# Side-chain swaps in an antibody Fv modelled against Cas2

The starting design was an antibody Fv placed against the CRISPR-associated endoribonuclease Cas2, with its heavy chain on a helical surface and its light chain reaching onto neighbouring strands. All structures and binding outcomes here came from computation, and none was measured.

Target: MFVLVTYDVNITSPLGQNRLRQVAKTCLNYGKRVQNSVFECVLTEAQFVLLKDKLSEIISQSDDSICFYKLGNNWKRHVERIGKDTSVDVTDVLIL

Starting design: VH: EVQLVESGGDLVKPGGSLKLSCAASRFTVRSYTMSWVRQTPDKRLEWVATIISTSKKTYYPDSVKGRFTISRDNAKNTLYLQMSSLRSEDTAMYYCARNDGIAMDYWGQGTSVTVSS VL: DVVMTQTPLSLPVSLGDQASISCRSSQSLQNPYGINFLHWYLQKPGQSPKVLMYKASNRASGVSDRFSGSGSGTDFTLKISRVEAEDLGVYFCSQSLDIQTTFGAGTKLELK

This is the structural model for those sequences.
């Protein structure tokens, strides 16, 4: 399944900055970053359960927001890009 | 550093019951998906239970479904495995393990369960 | 279920040898981004398993660069460039496509 993960983490504190890093690190296990706060992930149903669970524990329920967009098998025809291609094939050593 | 300490393993007769405990330190059990994995005498590893952190959903293989129950006590920071209707094939070293979002990053030392008449 | 097959089951070595361990899965572990959901664990004698490699080729924290992982899809290899005494034990591969985690039978790395 294809899932677009978008998030808005409150980074006004060092704890928020750490949560932001952990969200990105978690999403990198299953996909690629396509914008600063947007990941494309391709998952099994079981992997999606684990991803949602991990992200729910990382974020502040009161300060942060995450959306999961489940886009089906033909997702590429529904995605258009204009401007700089910000999708990055990052190594495991790249920490944001 | 993260530590997991299992206890409660024993010698039991077929059809018996046993409750295993896993005391966690330096992380909260509530915040992680947790699993039990057993190592049989032939040294093979078999997953036997998982509890999802936020949803509290539990998962089991068919080999133990209906006989084993994973649970946790967040106040005691402890994971449990309740085993019933034990069979000789349940003889194993039982490990608790933490899931880091993709793999089991920390395992306890194990507790030994022997089911024999 | 995803069946994981390891070869060899026993691998006798001398210290300083290069070692190579194979793992095959009954179905592809790779997603469209080239991420392989295969992991390696090492169980040293008298110890519990410890994660060694993530996603086929990524070393866990504190793992020597003598270890390297390769492969994709259904065929994976773990290599040790120079075996040291601390590397002895049983190596397991596993998959993370499903809640039902499955493991290979293990490869025992032991002295000749």
């Amino acid at each position: 399944m294809f899932v677009l993960v978008t998030y808005d983490v409150n980074i006004t504190s060092p704890l928020g900055q750490n949560r932001l890093r952990q969200v990105a690190k978690t999403c990198l296990n299953y996909g690629k970053r396509v914008q600063n706060s947007v990941f494309e992930c391709v998952l099994t149903e079981a992997q999606f359960v684990l991803l949602k669970d991990k992200l729910s524990e990382i974020i502040s329920q009161s300060d942060d927001s995450i959306c999961f967009y489940k886009l089906g098998n033909n997702w590429k025809r529904h995605v258009e890009r204009i401007g700089k291609d910000t999708s990055v094939d990052v190594t495991d050593v790249l920490i944001l | 550093e993260v530590q997991l300490v299992e206890s409660g393993g024993d010698l039991v007769k077929p059809g018996g019951s046993l409750k295993l405990s896993c005391a966690a330190s330096r992380f909260t059990v509530r915040s992680y998906t947790m699993s039990w994995v057993r190592q049989t005498p032939d040294k093979r590893l078999e997953w036997v239970a998982t509890i999802i952190s936020t949803s509290k959903k539990t998962y089991y293989p068919d080999s133990v479904k209906g006989r084993f129950t994973i649970s946790r006590d967040n106040a005691k920071n402890t994971l449990y495995l309740q085993m019933s209707s034990l069979r000789s094939e349940d003889t194993a070293m039982y490990y608790c393990a933490r899931n880091d979002g993709i793999a089991m990053d920390y395992w306890g030392q194990g507790t030994s369960v022997t089911v024999s008449s | 279920d995803v069946v994981m097959t390891q070869t060899p089951l026993s691998l006798p070595v001398s210290l300083g040898d290069q070692a190579s361990i194979s793992c095959r899965s009954s179905q592809s572990l790779q997603n469209p981004y080239g991420i392989n959901f295969l992991h390696w664990y090492l169980q040293k004698p008298g110890q519990s398993p410890k994660v060694l490699m993530y996603k086929a080729s990524n070393r866990a924290s504190g793992v020597s660069d003598r270890f390297s992982g390769s492969g994709s899809g259904t065929d994976f290899t773990l290599k040790i460039s120079r075996v040291e005494a601390e590397d002895l034990g049983v190596y397991f591969c596993s998959q993370s496509l499903d809640i039902q985690t499955t493991f290979g039978a293990g490869t025992k790395l032991e002295l000749k």

H: and L: mark the binder's heavy and light chains, unprefixed residues belong to Cas2, and numbering is sequential along each chain. CDR-H1 and CDR-H2 faced L50, D53 and E57, while CDR-H3 met N29 and Y30. CDR-L1 covered the strands around G31 and V42, and CDR-L3 lay near T44 and A46.

(1) The first mutant was L:Y33T + L:N58Q + L:L97V. L:Y33 had hydrogen-bonded to E40 and lain across G31, K32, C41, V42 and W75. L:L97 had touched T44, and L:N58 had no stable partner. Predicted binding was weaker. The mutant could not be placed reliably, so loss of the broad aromatic contact was only a plausible cause.

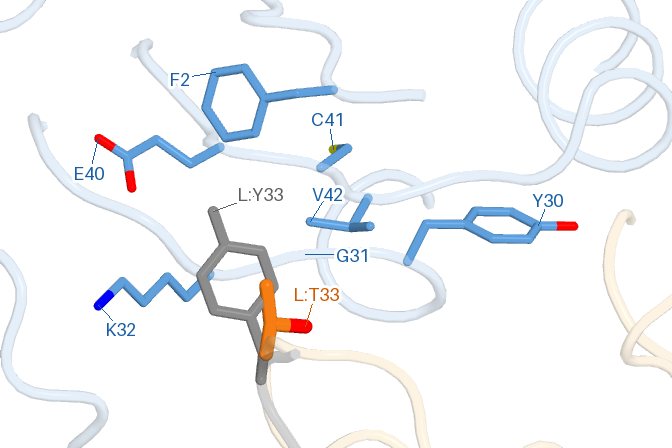
L:Y33T is shown near G31, K32, E40 and V42, with the old side chain gray, the new one orange and target residues blue. The close-ups each come from a single predicted structure, whose polar contacts are dashed; the discussion ignores those that don't recur across predictions.

(2) In H:Y32W + H:I102H + L:P32I, the original residues had grazed K54, rested on N29 and touched V42, respectively. The mutant ranked far lower than the starting design. Its position was uncertain, and although bulkier side chains may have crowded the interface, no single swap could be blamed.

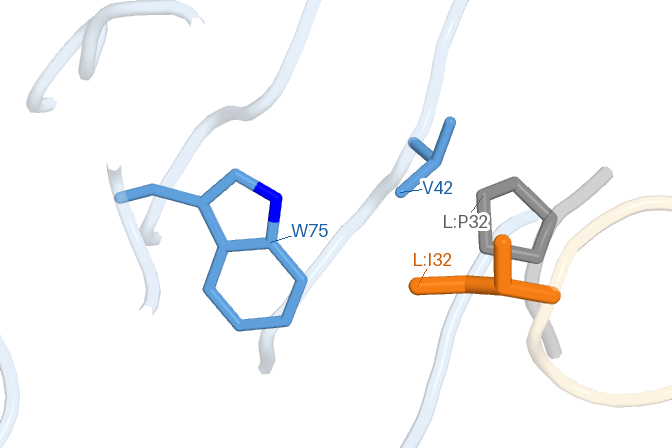
L:P32I is shown beside V42 and W75.

(3) Next came H:I52S + H:D100E + H:G101D. H:I52 had leaned on V49 and D53, H:D100 had just reached K54, and the H:G101 backbone had hydrogen-bonded to Y30. The modelled interaction got stronger, and this mutant became the running best. H:S52 hydrogen-bonded to D53, H:E100 formed salt bridges with K25 and K54, and H:D101 only brushed K25 and N29. A hydroxyl probably suited D53 better than a hydrocarbon did, and the longer acid could reach both lysines, but these contributions were not separated.

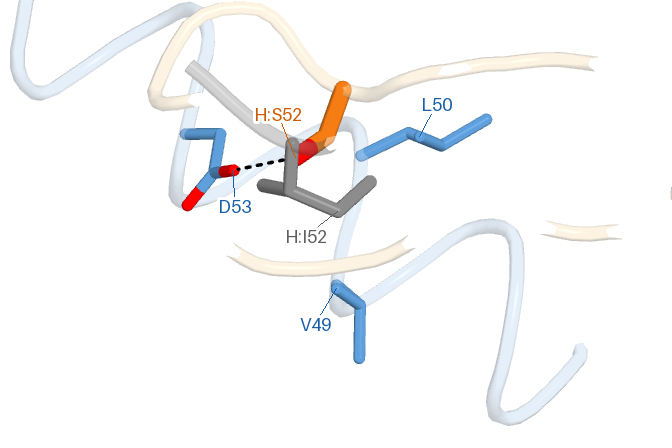
H:I52S is shown with V49, L50 and D53.

(4) L:N31S + L:Y33Q + L:L97A replaced residues that had hydrogen-bonded to the Y30 backbone, E40 and Q47, respectively. The combination was predicted to be severely damaging. No dependable placement emerged, but removing the ring and shortening the other side chains may have loosened the light chain's hold.

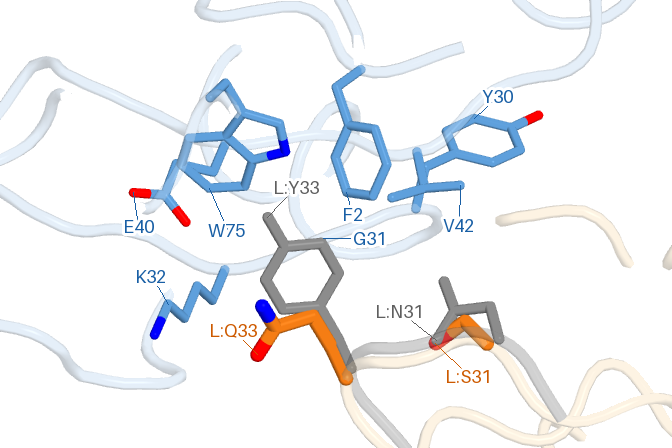
L:Y33Q + L:N31S is overlaid on the earlier design's pose near Y30, K32, E40 and V42.

(5) Before H:S31Y + H:T33I + L:I99V, these positions had skimmed K54, rested on L50 and touched A46, respectively. Predicted binding was essentially unchanged, and the swaps were not kept. H:Y31 lay against E57, H:I33 stayed on L50, and L:V99 met both A46 and L50. The new contacts were either of little value or offset by a cost.

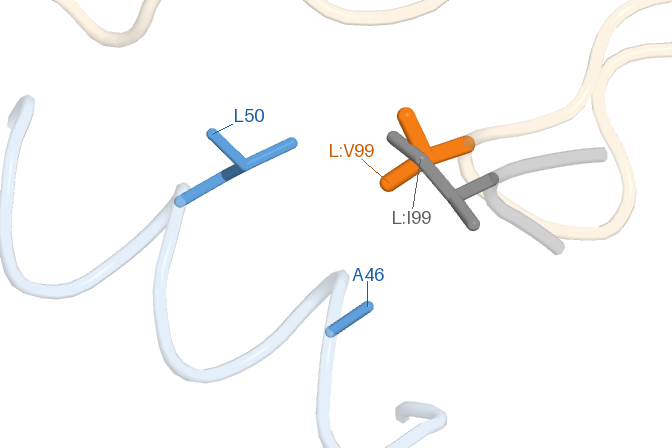
L:I99V is shown beside A46 and L50.

(6) H:S55R changed a CDR-H2 serine at the edge of D53. It was predicted to be tolerated without gain, leaving the running best in place. The arginine formed a salt bridge with D53 but also approached K52, so attraction and repulsion may have cancelled.

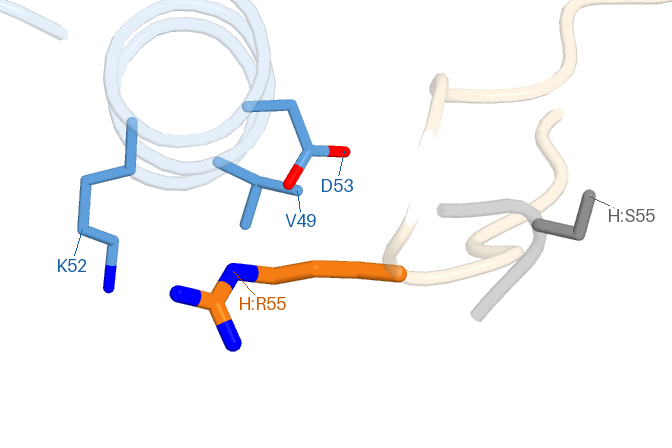
H:S55R is shown near V49, K52 and D53, with the old binder overlaid on the new pose.

(7) In H:D101F + H:I102N + L:D98F, the outgoing H:D101 had brushed K25 and N29, H:I102 had covered N29 and Y30, and L:D98 had hydrogen-bonded to T44. The mutant ranked lower. H:F101 lay against K25, N29 and L94, and H:N102 hydrogen-bonded to Y30, but L:F98 found no lasting partner. Losing the T44 bond and the neighbouring bond from L:L97 to Q47 may have outweighed the gains.

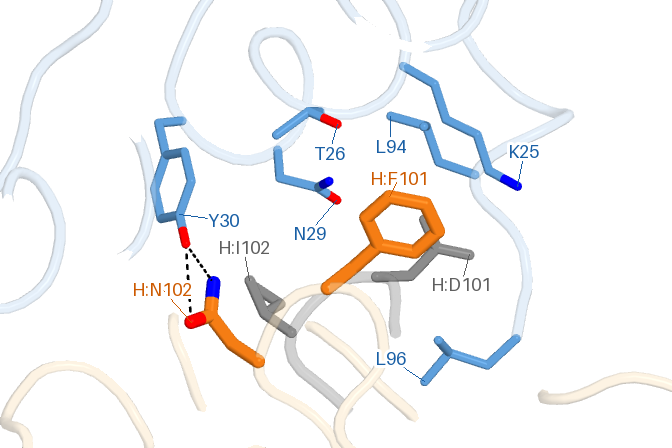
H:D101F + H:I102N is shown with K25, N29, Y30 and L94.

(8) H:S31Y + H:T54S + L:F37Y altered a faint contact with K54, a hydrogen bond to D53 and a ring contact with Y30, respectively. The mutant ranked level with the running best and was set aside. H:Y31 reached E57, H:S54 kept the D53 bond, and L:Y37 hydrogen-bonded to the N29 backbone. Serine apparently supplied the same hydroxyl chemistry as threonine.

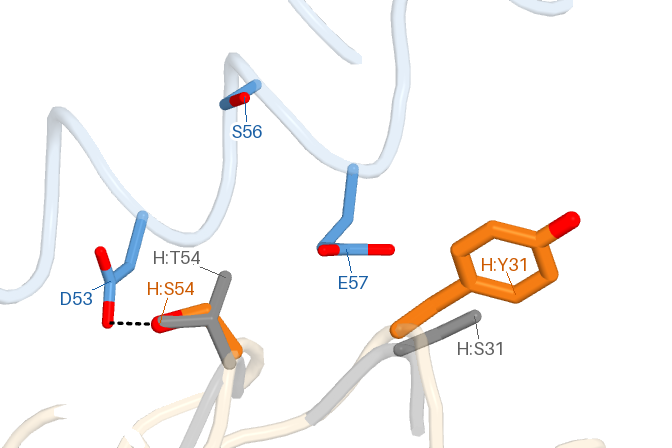
H:T54S + H:S31Y is shown near D53, S56 and E57.

(9) H:T54S + L:F37Y + L:I99V changed residues in contact with D53, Y30 and A46, respectively. The modelled interaction stayed about as strong, and nothing was carried forward. H:S54 bonded to D53 through both backbone and side chain, L:Y37 bonded to the N29 backbone, and L:V99 added L50. These contacts did not explain the lack of gain.

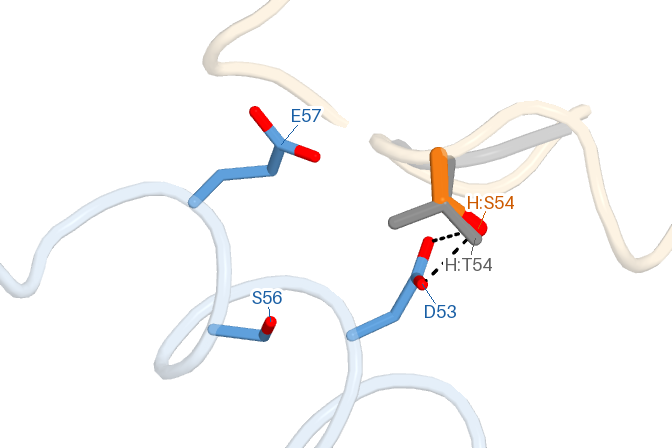
H:T54S is shown with D53, S56 and E57.

(10) Before H:S55N + H:Y59D + L:F37L, H:S55 had grazed D53, H:Y59 had covered A46 and L50, and L:F37 had rested on Y30. Predicted binding was far weaker, and no reliable complex was obtained. Removing two rings and putting a charge beside a nonpolar patch were plausible causes.

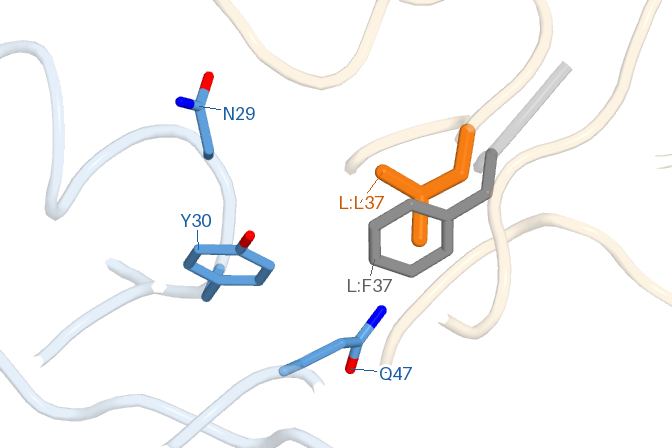
L:F37L is shown near N29, Y30 and Q47.

(11) L:Y33F + L:I35V + L:D98F replaced the tyrosine bonded to E40, the isoleucine on Y30 and G31, and the aspartate bonded to T44. It was predicted to weaken binding. L:F33 still spread across the strands but lacked the hydroxyl for E40, L:V35 only skimmed N29, and L:F98 again had no stable contact. Broad ring packing apparently could not offset the combined losses.

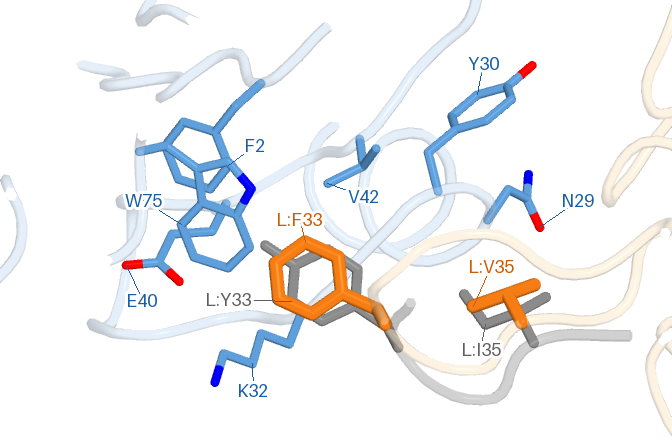
L:Y33F + L:I35V is shown with N29, Y30, E40, V42 and W75.

(12) In H:S31Y + H:T54S + H:K57A, the old residues had brushed K54, bonded to D53 and lain on V49, respectively. The mutant ranked higher and became the running best. H:Y31 rested on E57, H:S54 bonded to D53 through backbone and side chain, and H:A57 scarcely reached V49. H:S53 also settled against D53. Mutant 8 had shared the first two swaps without gain, so either removing the lysine helped or L:F37Y had masked a benefit.

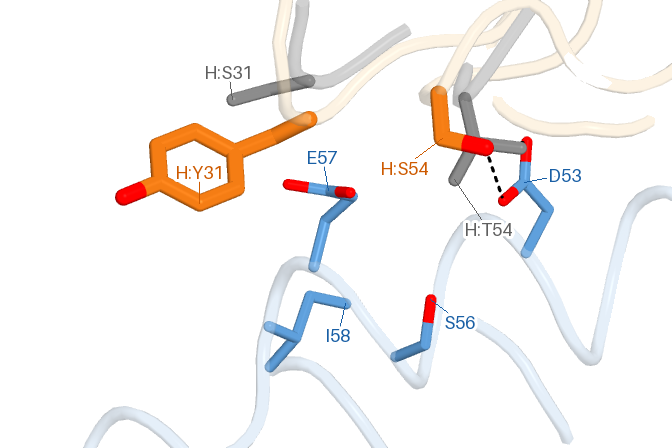
H:T54S + H:S31Y is shown beside D53, S56, E57 and I58.

(13) L:I99V alone shortened the CDR-L3 residue resting on A46. It was predicted to strengthen binding and joined the running best. Valine touched both A46 and L50, while H:S54 gained contact with E57 and H:K56 with D53, although H:D101 lost contacts. The smaller side chain may have let the Fv sit better along the helix, a benefit not seen among the different accompanying residues of mutants 5 and 9.

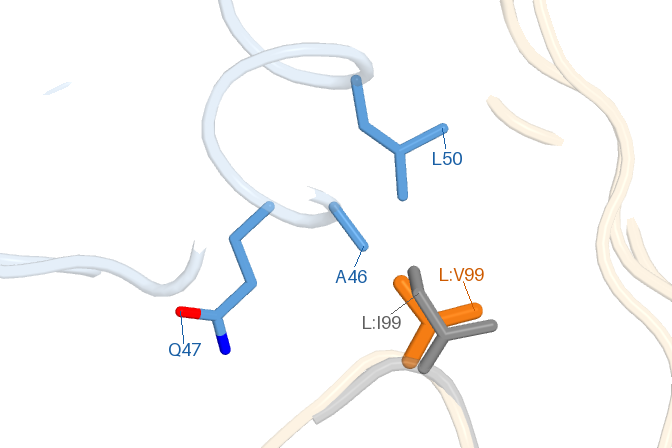
L:I99V is shown with A46, Q47 and L50.

(14) H:T33I replaced the CDR-H1 threonine lying on L50. The modelled interaction got weaker, so threonine stayed. Isoleucine still touched L50, but H:R30 lost its packing against E57, as did H:S53 and H:K56 against D53. The extra bulk probably disturbed nearby contacts, and may likewise have offset L:I99V in mutant 5.

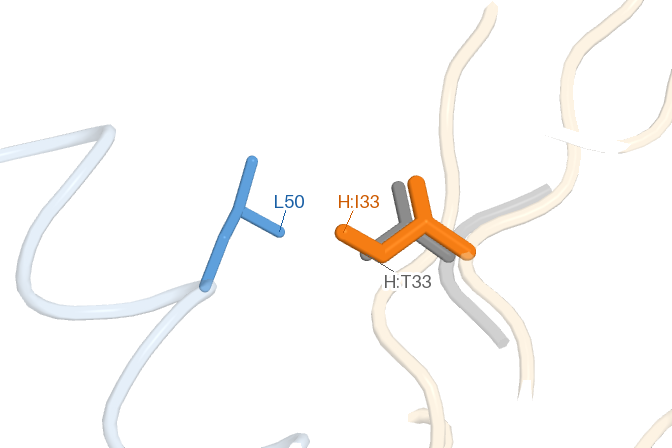
H:T33I is shown beside L50.

(15) H:D101H changed the CDR-H3 aspartate that lightly touched K25 and N29. Predicted binding was about the same, and aspartate was retained. Histidine lay against K25, and the level result suggested that a negative charge was not essential here.

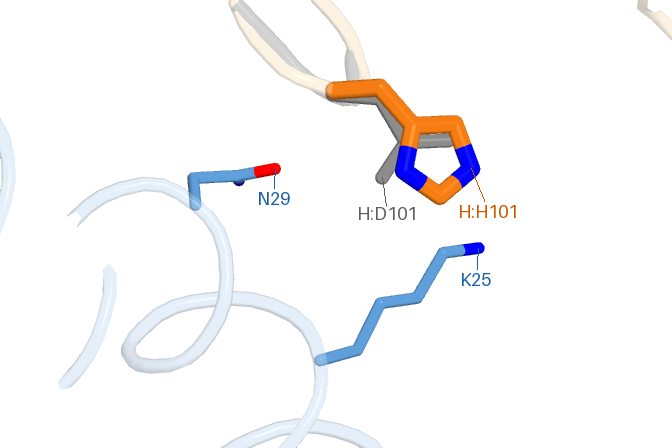
H:D101H is shown with K25 and N29.

The best design overall was mutant 13, which carried H:S31Y + H:I52S + H:T54S + H:K57A + H:D100E + H:G101D + L:I99V. It ranked far higher than the starting design, and its interface was predicted with confidence.

Final design: VH: EVQLVESGGDLVKPGGSLKLSCAASRFTVRYYTMSWVRQTPDKRLEWVATISSSSKATYYPDSVKGRFTISRDNAKNTLYLQMSSLRSEDTAMYYCARNEDIAMDYWGQGTSVTVSS VL: DVVMTQTPLSLPVSLGDQASISCRSSQSLQNPYGINFLHWYLQKPGQSPKVLMYKASNRASGVSDRFSGSGSGTDFTLKISRVEAEDLGVYFCSQSLDVQTTFGAGTKLELK

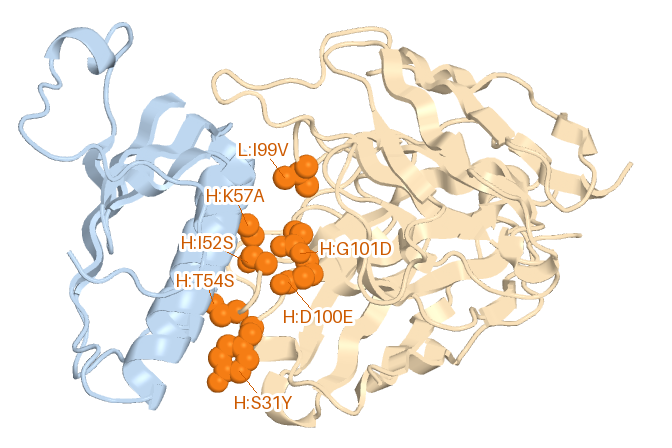
The final complex is shown with Cas2 pale blue, the binder pale orange and side chains that differ from the start as orange spheres.

On the heavy chain, the predictions favored small hydroxyl side chains at H:52 to H:54 around D53, and glutamate at H:100 between K25 and K54, although those swaps came in groups. H:R30 and H:Y31 met E57. The nonpolar patch at A46 and L50 was covered by H:Y59 and favored modest bulk nearby, with single swaps supporting valine over isoleucine at L:99 and threonine over isoleucine at H:33. H:55 and H:101 each tolerated a change of charge.

On the light chain, the favored designs kept L:Y33, with its ring on the strands and its hydroxyl at E40, along with L:N31, L:I35 and L:F37 around Y30 and L:D98 at T44. Every mutant that replaced L:Y33, L:D98 or H:Y59 ranked lower, though always with other swaps present. The predictions therefore argued against stripping these rings or trading established hydrogen bonds for hydrophobic bulk.